Mutating a nanobody against a DUF3850 domain-containing protein

The target was a DUF3850 domain-containing protein from Parvicella tangerina, possibly a single domain of it.

Target sequence: MAINKLILISTLVLLYSAYFTQNKSCRIECSSFREGRFVVNRGLENEIIIARSKLYQKDISEEGSELYKIIKVDSCDCYYEMILNSTNNSNSEEKFNEEILVGRIIRIEESYYVMRMSYKSNEDYYLDVEVHRIE

Starting nanobody, numbered sequentially rather than by an antibody scheme: QVQLQESGGGLVQPGGSLRLSCAASGSVNSIAAMGWYRQVPGKERELVATINHLDRLTFADSARGRFTISRGNAKNTVYLQMNNLKPEDTAVYYCWSRDVGLGSRETWGQGTQVTVSS

In silico complex, binder last:
């Protein structure tokens, strides 16, 4: 009777471990970029400072700031879905606040990573940006 | 980088029509919206009309019903058809675009003058 409970528990642990192993396959490991401070176009007129936390990403530029809520991240921390939570940019007349913004880290270089930004509704329109850590 | 080139401005009589064109060049795959703003000297630049990557349109109240915005055959061209023009439509009209993604990535053309006078 005690042996049957031990076999069941061991089987569940083995199945659980195999499930996690089979479901975790990463071509690129992006976990070091999950949180922190980053910059796009450092020193240029269109410089953007990015502050990324577990639940939010704030983008700060000369024009103002936009706060995104991170609503999905894949198991490799390489794919993000975000929605616009608030903005203080007076130029924002478009209705992009209903769009899901997608960020894909598509390449990691020695001193920066490349993120492909698109809207989930139509990924044929995209921008690739070089993102550098500030630390 | 995106560059915008306007054309089609000019002088028209009240009640007349004018068609503005804007062509984008450079990294056009990143353009999520295009459109038109206008500015009267001494005033802030104001929205006229936009079209986004899903062909959704936005109009200022002053343009609604009189102006039409459309995309060309390529994703990088936008037209503003202005009908029943009034003297208060006199302004410099700027082509505008917004990129997908981070921050407020906007690009502006140099502007084209539209003058509505008798």
């Amino acid at each position: 009777m005690a042996i049957n409970k031990l076999i069941l528990i061991s089987t569940l642990v083995l199945l659980y471990s195999a499930y996690f192993t089979q479901n975790k396959s990463c071509r690129i490991e992006c976990s070091s970029f999950r949180e922190g401070r980053f910059v796009v176009n450092r020193g240029l007129e269109n410089e953007i400072i990015i502050a990324r936390s577990k639940l939010y990403q704030k983008d700060i530029s000369e024009e103002g700031s936009e706060l995104y809520k991170i609503i999905k991240v894949d198991s490799c921390d390489c794919y993000y879905e975000m929605i616009l939570n608030s903005t203080n940019n007076s130029n924002s007349e478009e209705k992009f606040n209903e769009e899901i913004l997608v960020g894909r880290i598509i390449r990691i270089e020695e001193s920066y990573y490349v993120m492909r930004m698109s809207y989930k509704s139509n990924e044929d329109y995209y921008l690739d940006v070089e993102v550098h850590r500030i630390e | 980088q995106v560059q915008l080139q306007e054309s089609g401005g000019g002088l028209v009589q009240p009640g007349g029509s004018l068609r503005l064109s804007c062509a984008a060049s450079g990294s056009v795959n990143s353009i999520a919206a295009m459109g038109w703003y206008r500015q009267v000297p001494g005033k802030e630049r104001e929205l006229v009309a936009t079209i986004n990557h899903l062909d959704r349109l936005t109009f200022a109240d002053s343009a609604r019903g009189r102006f039409t915005i459309s995309r060309g055959n390529a994703k990088n061209t936008v037209y503003l058809q202005m009908n029943n023009l009034k003297p208060e439509d006199t302004a410099v009209y700027y082509c505008w675009s917004r990129d997908v993604g981070l921050g407020s990535r906007e690009t502006w053309g140099q502007g084209t003058q539209v003058t509505v006078s008798s």

Every structure and outcome here was predicted by computer, and none was measured in the lab.

1. The first variant carried S30G in CDR1, where the serine lay against target L127 and shared a backbone hydrogen bond with target Y126. It was predicted to bind better and became the best design so far. Glycine kept the hydrogen bond but gave up the L127 contact, and binder V100 lost contact with target Y125. These losses do not explain the gain, though glycine's flexibility may have eased the backbone pairing.

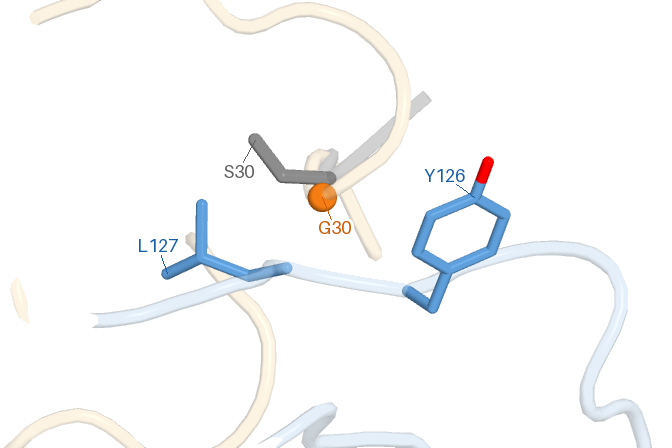
S30G beside target Y126 and L127, with the old side chain in gray, the new residue in orange and target residues in blue. Only one of the repeated predictions is pictured each time, with dashes for its possible hydrogen bonds; the description keeps to bonds found in a majority of the models.

2. V100A shortened a CDR3 valine that rested against target M117, S118 and Y119. The calculation strongly disfavored it, and the valine stayed. The variant could not be placed reliably on the target, which suggests that alanine was too small to fill this largely hydrophobic patch.

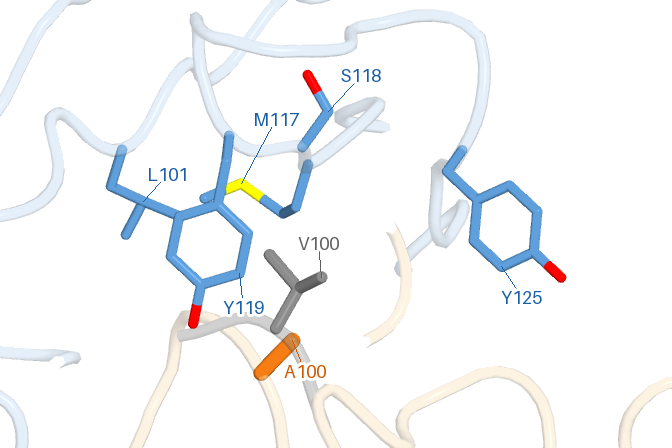
V100A with target L101, M117, S118, Y119 and Y125.

3. In CDR2, T50P replaced a threonine that only grazed target K95. Binding was predicted to be far worse, and the mutation was dropped. No dependable model of the complex emerged. So light a contact hardly accounts for this, but proline, which restricts the backbone and lacks an amide hydrogen, may have distorted the nanobody itself.

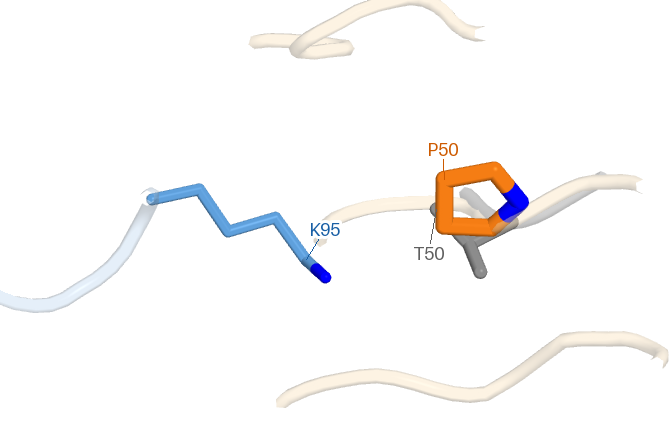
T50P near target K95, with the variant laid onto the earlier design's pose.

4. N29R altered a CDR1 residue whose backbone was hydrogen-bonded to that of target Y126. This was predicted to weaken binding greatly and was not kept. Arginine preserved the bond and leaned against Y126, but binder G101 lost its backbone hydrogen bond to target Y119. Accommodating the long side chain may have shifted CDR3.

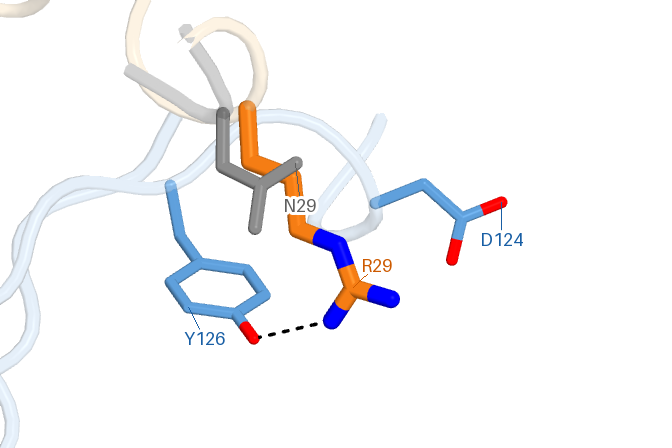
N29R alongside target D124 and Y126.

5. G101N added a side chain to the CDR3 glycine whose backbone bonded to target Y119. The variant was predicted to bind far worse, so glycine remained. Its position on the target was uncertain. The site probably offered too little room for asparagine, or required a backbone turn that glycine makes most easily.

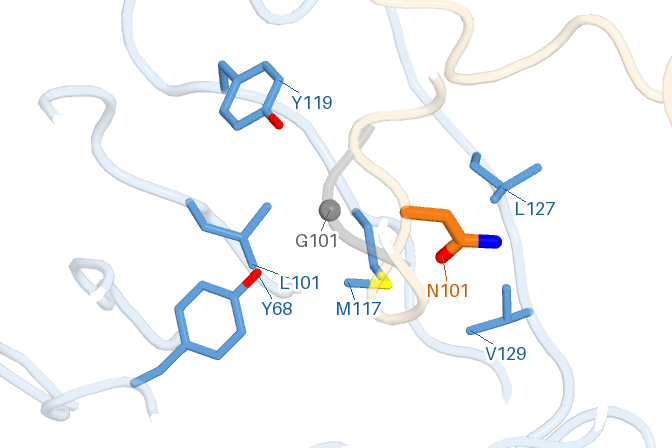
G101N overlaid on the earlier pose, among target Y68, L101, M117, Y119, L127 and V129.

6. The next variant combined S27P, T58V and V100T. Binder S27 in CDR1 and T58 in CDR2 brushed target L127 and K95, respectively, while V100 sat against target M117, S118 and Y119. The set was heavily disfavored by the calculation and discarded. No reliable complex was obtained. Threonine resembles valine in shape, but its hydroxyl may have been costly to bury at position 100. The other mutations could also have been responsible.

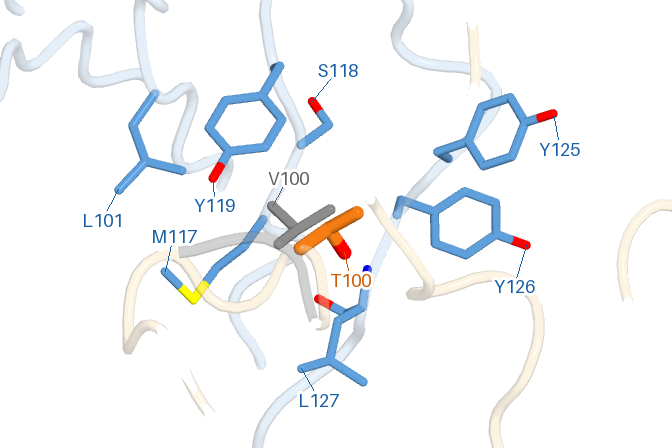
V100T overlaid on the earlier pose, with surrounding target residues including M117, S118 and Y119.

7. R98T removed a CDR3 arginine that contacted target E93 and F96 and donated a hydrogen bond to the E93 backbone. Predicted binding fell sharply, and arginine was retained. Threonine still met F96 but no longer reached E93. Binder A33 also lost contact with F96, and binder S104 lost its hydrogen bond to target E66. Arginine's length and positive charge likely suited this acidic stretch of the target.

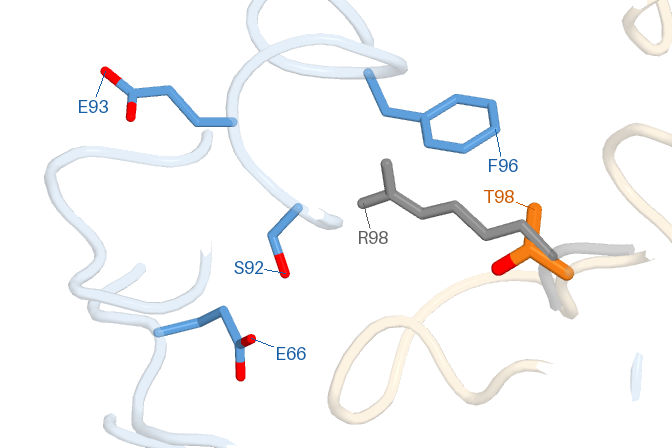
R98T with target E66, S92, E93 and F96.

8. R98N, D99Q and S104L were made together in CDR3. Beforehand, R98 engaged target E93 and F96, D99 skimmed target Y119 and L127, and S104 was hydrogen-bonded to target E66. The variant was predicted to bind much worse and was set aside. It had no trustworthy placement from which to read contacts. Losing the arginine was a plausible cause, given R98T, but the three effects could not be separated.

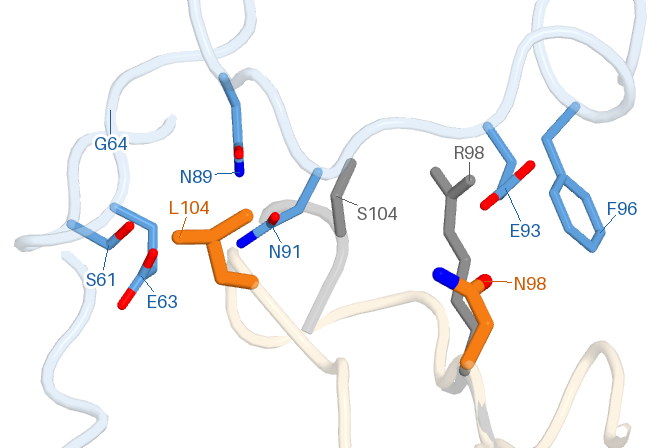
S104L and R98N overlaid on the earlier pose, near target S61, E63, N89, E93 and F96.

9. E106H changed a CDR3 glutamate that touched target N91 and lay near the like charge of target E93. The calculation disfavored it, so glutamate stayed. Histidine made only glancing contact with target E63, S92 and E93. Elsewhere, binder A32 parted from target F96, and binder H53 lost hydrogen bonds to target S121 and N122. These losses apparently outweighed any relief of charge repulsion.

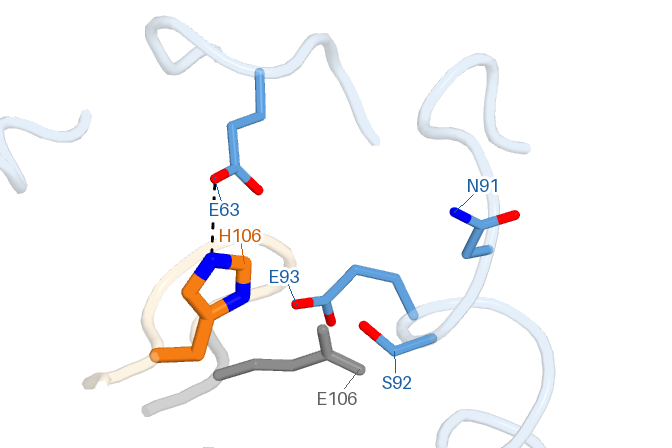
E106H with target E63, N91, S92 and E93.

10. T58Y put an aromatic ring where the CDR2 threonine just reached target K95. It was predicted to weaken binding and was not carried forward. Tyrosine engaged K95 no more closely, and binder L102 lost contact with target V129. The added bulk seemed to gain nothing, but the local contacts did not explain the decline.

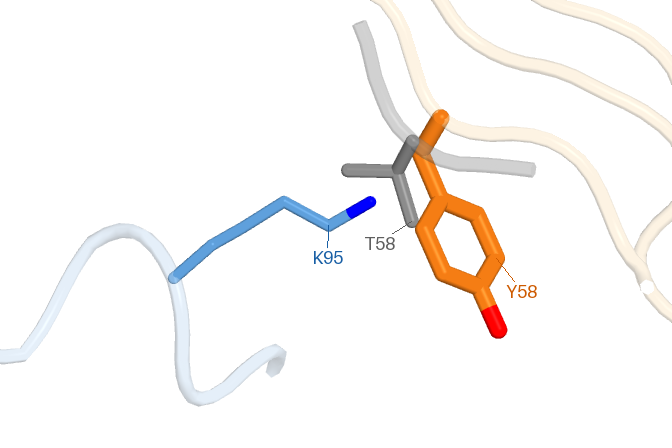
T58Y next to target K95.

11. G30A, D99L and E106D came as a set. Binder G30 paired with the backbone of target Y126, D99 lightly touched target Y119 and L127, and E106 rested on target N91. Binding was predicted to be worse, leaving the best design so far unchanged. Alanine met L127 but lost the Y126 bond, leucine found no steady partner, and aspartate scarcely reached N91. Binder L102 traded target V129 for I50, and binder G103 gained a backbone bond to target D59, while binder G101 and S104 lost their bonds to target Y119 and E66. The result fitted a preference for glycine at position 30, without isolating it.

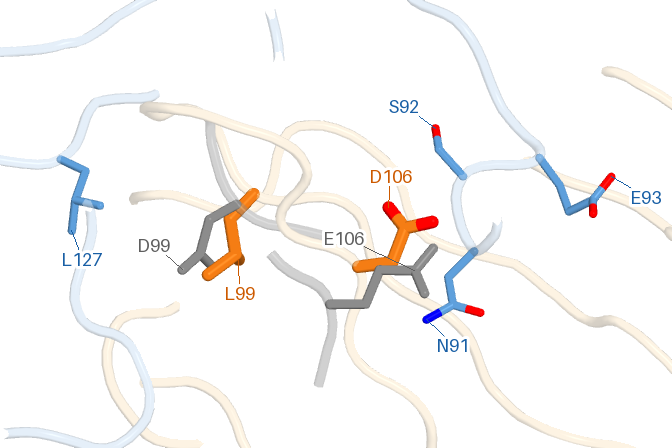
E106D and D99L with target N91, S92, E93 and L127.

12. N29T, T50R and R98S spanned all three CDRs. Binder N29 bonded to the backbone of target Y126, T50 grazed target K95, and R98 held target E93 and F96. The calculation disfavored the combination by a wide margin, and it was dropped. The modelled arrangement was too uncertain to interpret. Removing R98 may again have hurt, as may placing a new positive charge near K95.

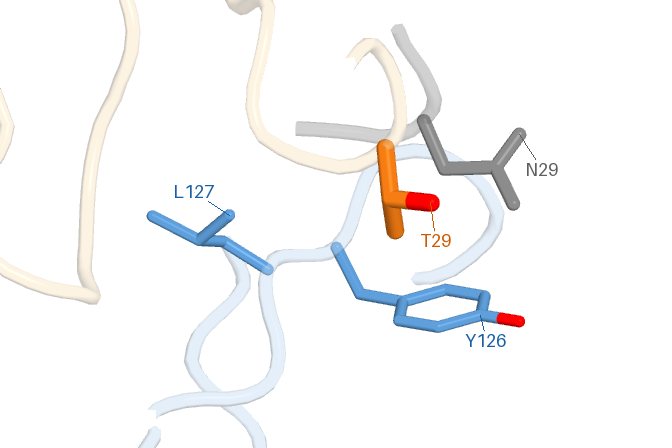
N29T overlaid on the earlier pose, beside target Y126 and L127.

13. L54I swapped a CDR2 leucine lying against target S121 for its isomer. This was predicted to strengthen binding, and it joined S30G in the best design so far. Isoleucine kept the S121 contact, and neighboring binder H53 now also pressed against target N122. Branching closer to the backbone may have settled the loop in a way that helped the histidine.

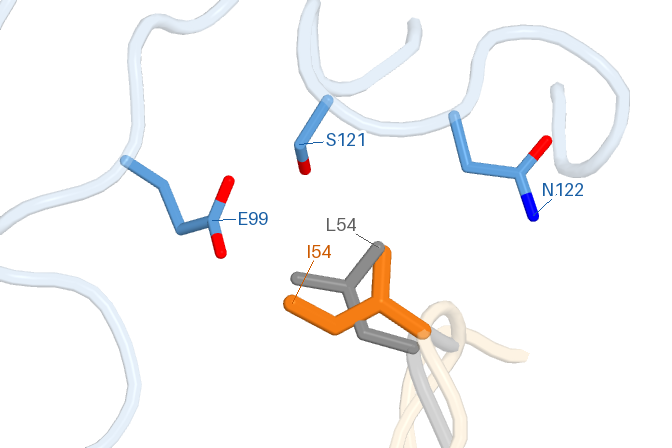
L54I with target E99, S121 and N122.

14. A32F enlarged a CDR1 alanine that sat against target Y119. The variant was predicted to bind far worse, and alanine was kept. Phenylalanine contacted target F96 and Y119, and binder V100 gained contact with target Y126, but the backbone bond from binder G101 to Y119 disappeared, as it had with N29R. The ring probably crowded a site that was already closely fitted.

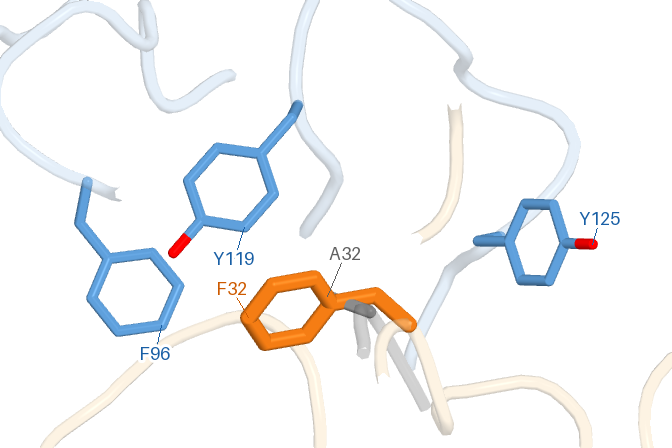
A32F among target F96, Y119 and Y125.

15. I31M in CDR1 was combined with L102S and G103L in CDR3. Binder I31 had marginal contact with target Y125, L102 lay against target V129, and G103 brushed target I48 and E66. The calculation favored this variant, and all three mutations were kept. Methionine remained at the edge of Y125. Serine formed hydrogen bonds to target D59 and E66 and nestled against D59 and Y68. The new leucine spread across target I48, D59, I60, S61, S65, E66 and N89, adding a backbone hydrogen bond to E66. Binder V100 regained Y125, while binder S104 lost its bond to E66. A hydroxyl suited to the carboxylates and a leucine covering underused surface offered a likely explanation, though no mutation was tested alone.

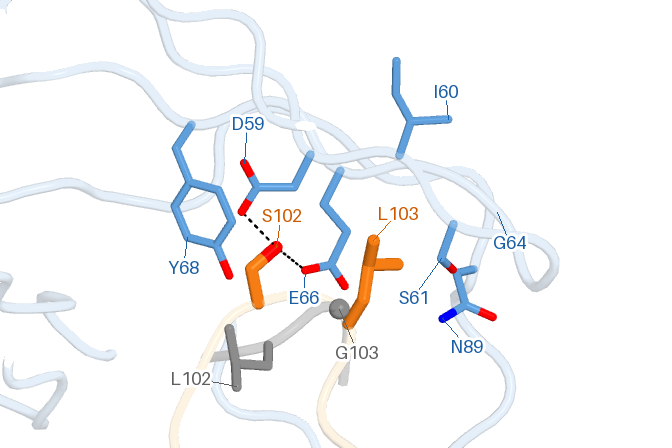
G103L and L102S with target D59, I60, S61, G64, E66, Y68 and N89.

The best design overall carried S30G, I31M, L54I, L102S and G103L. It was predicted to bind far better than the starting nanobody, and its interface was modelled with confidence.

Final sequence: QVQLQESGGGLVQPGGSLRLSCAASGSVNGMAAMGWYRQVPGKERELVATINHIDRLTFADSARGRFTISRGNAKNTVYLQMNNLKPEDTAVYYCWSRDVGSLSRETWGQGTQVTVSS

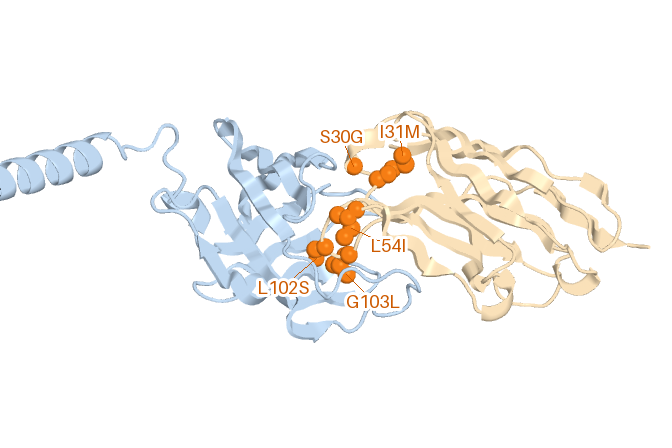
The whole final complex, with the target in pale blue, the binder in pale orange and side chains that differ from the start as orange spheres.

Against this target, the predictions favored a close fit around its aromatic residues F96, Y119, Y125 and Y126. In the binder's CDR3, that meant a long, positive arginine at 98, which finally contacted target F96 and hydrogen-bonded to Y119, a hydrophobic valine at 100 and glycine at 101. In CDR1, they favored N29 and G30 pairing with the backbone of target Y126, and a small alanine at 32. In CDR2, they favored isoleucine at 54 beside H53, which engaged target S121 and N122. A small hydrogen-bond donor at binder position 102 and leucine at 103, facing the target strands around D59 and E66, were favored as a set with M31.

The predictions argued against shortening binder R98 or V100, enlarging N29, A32 or G101, or putting proline at 50, and less strongly against T58Y and E106H. Added contacts brought no predicted benefit in any variant that lost the backbone bond between binder G101 and target Y119.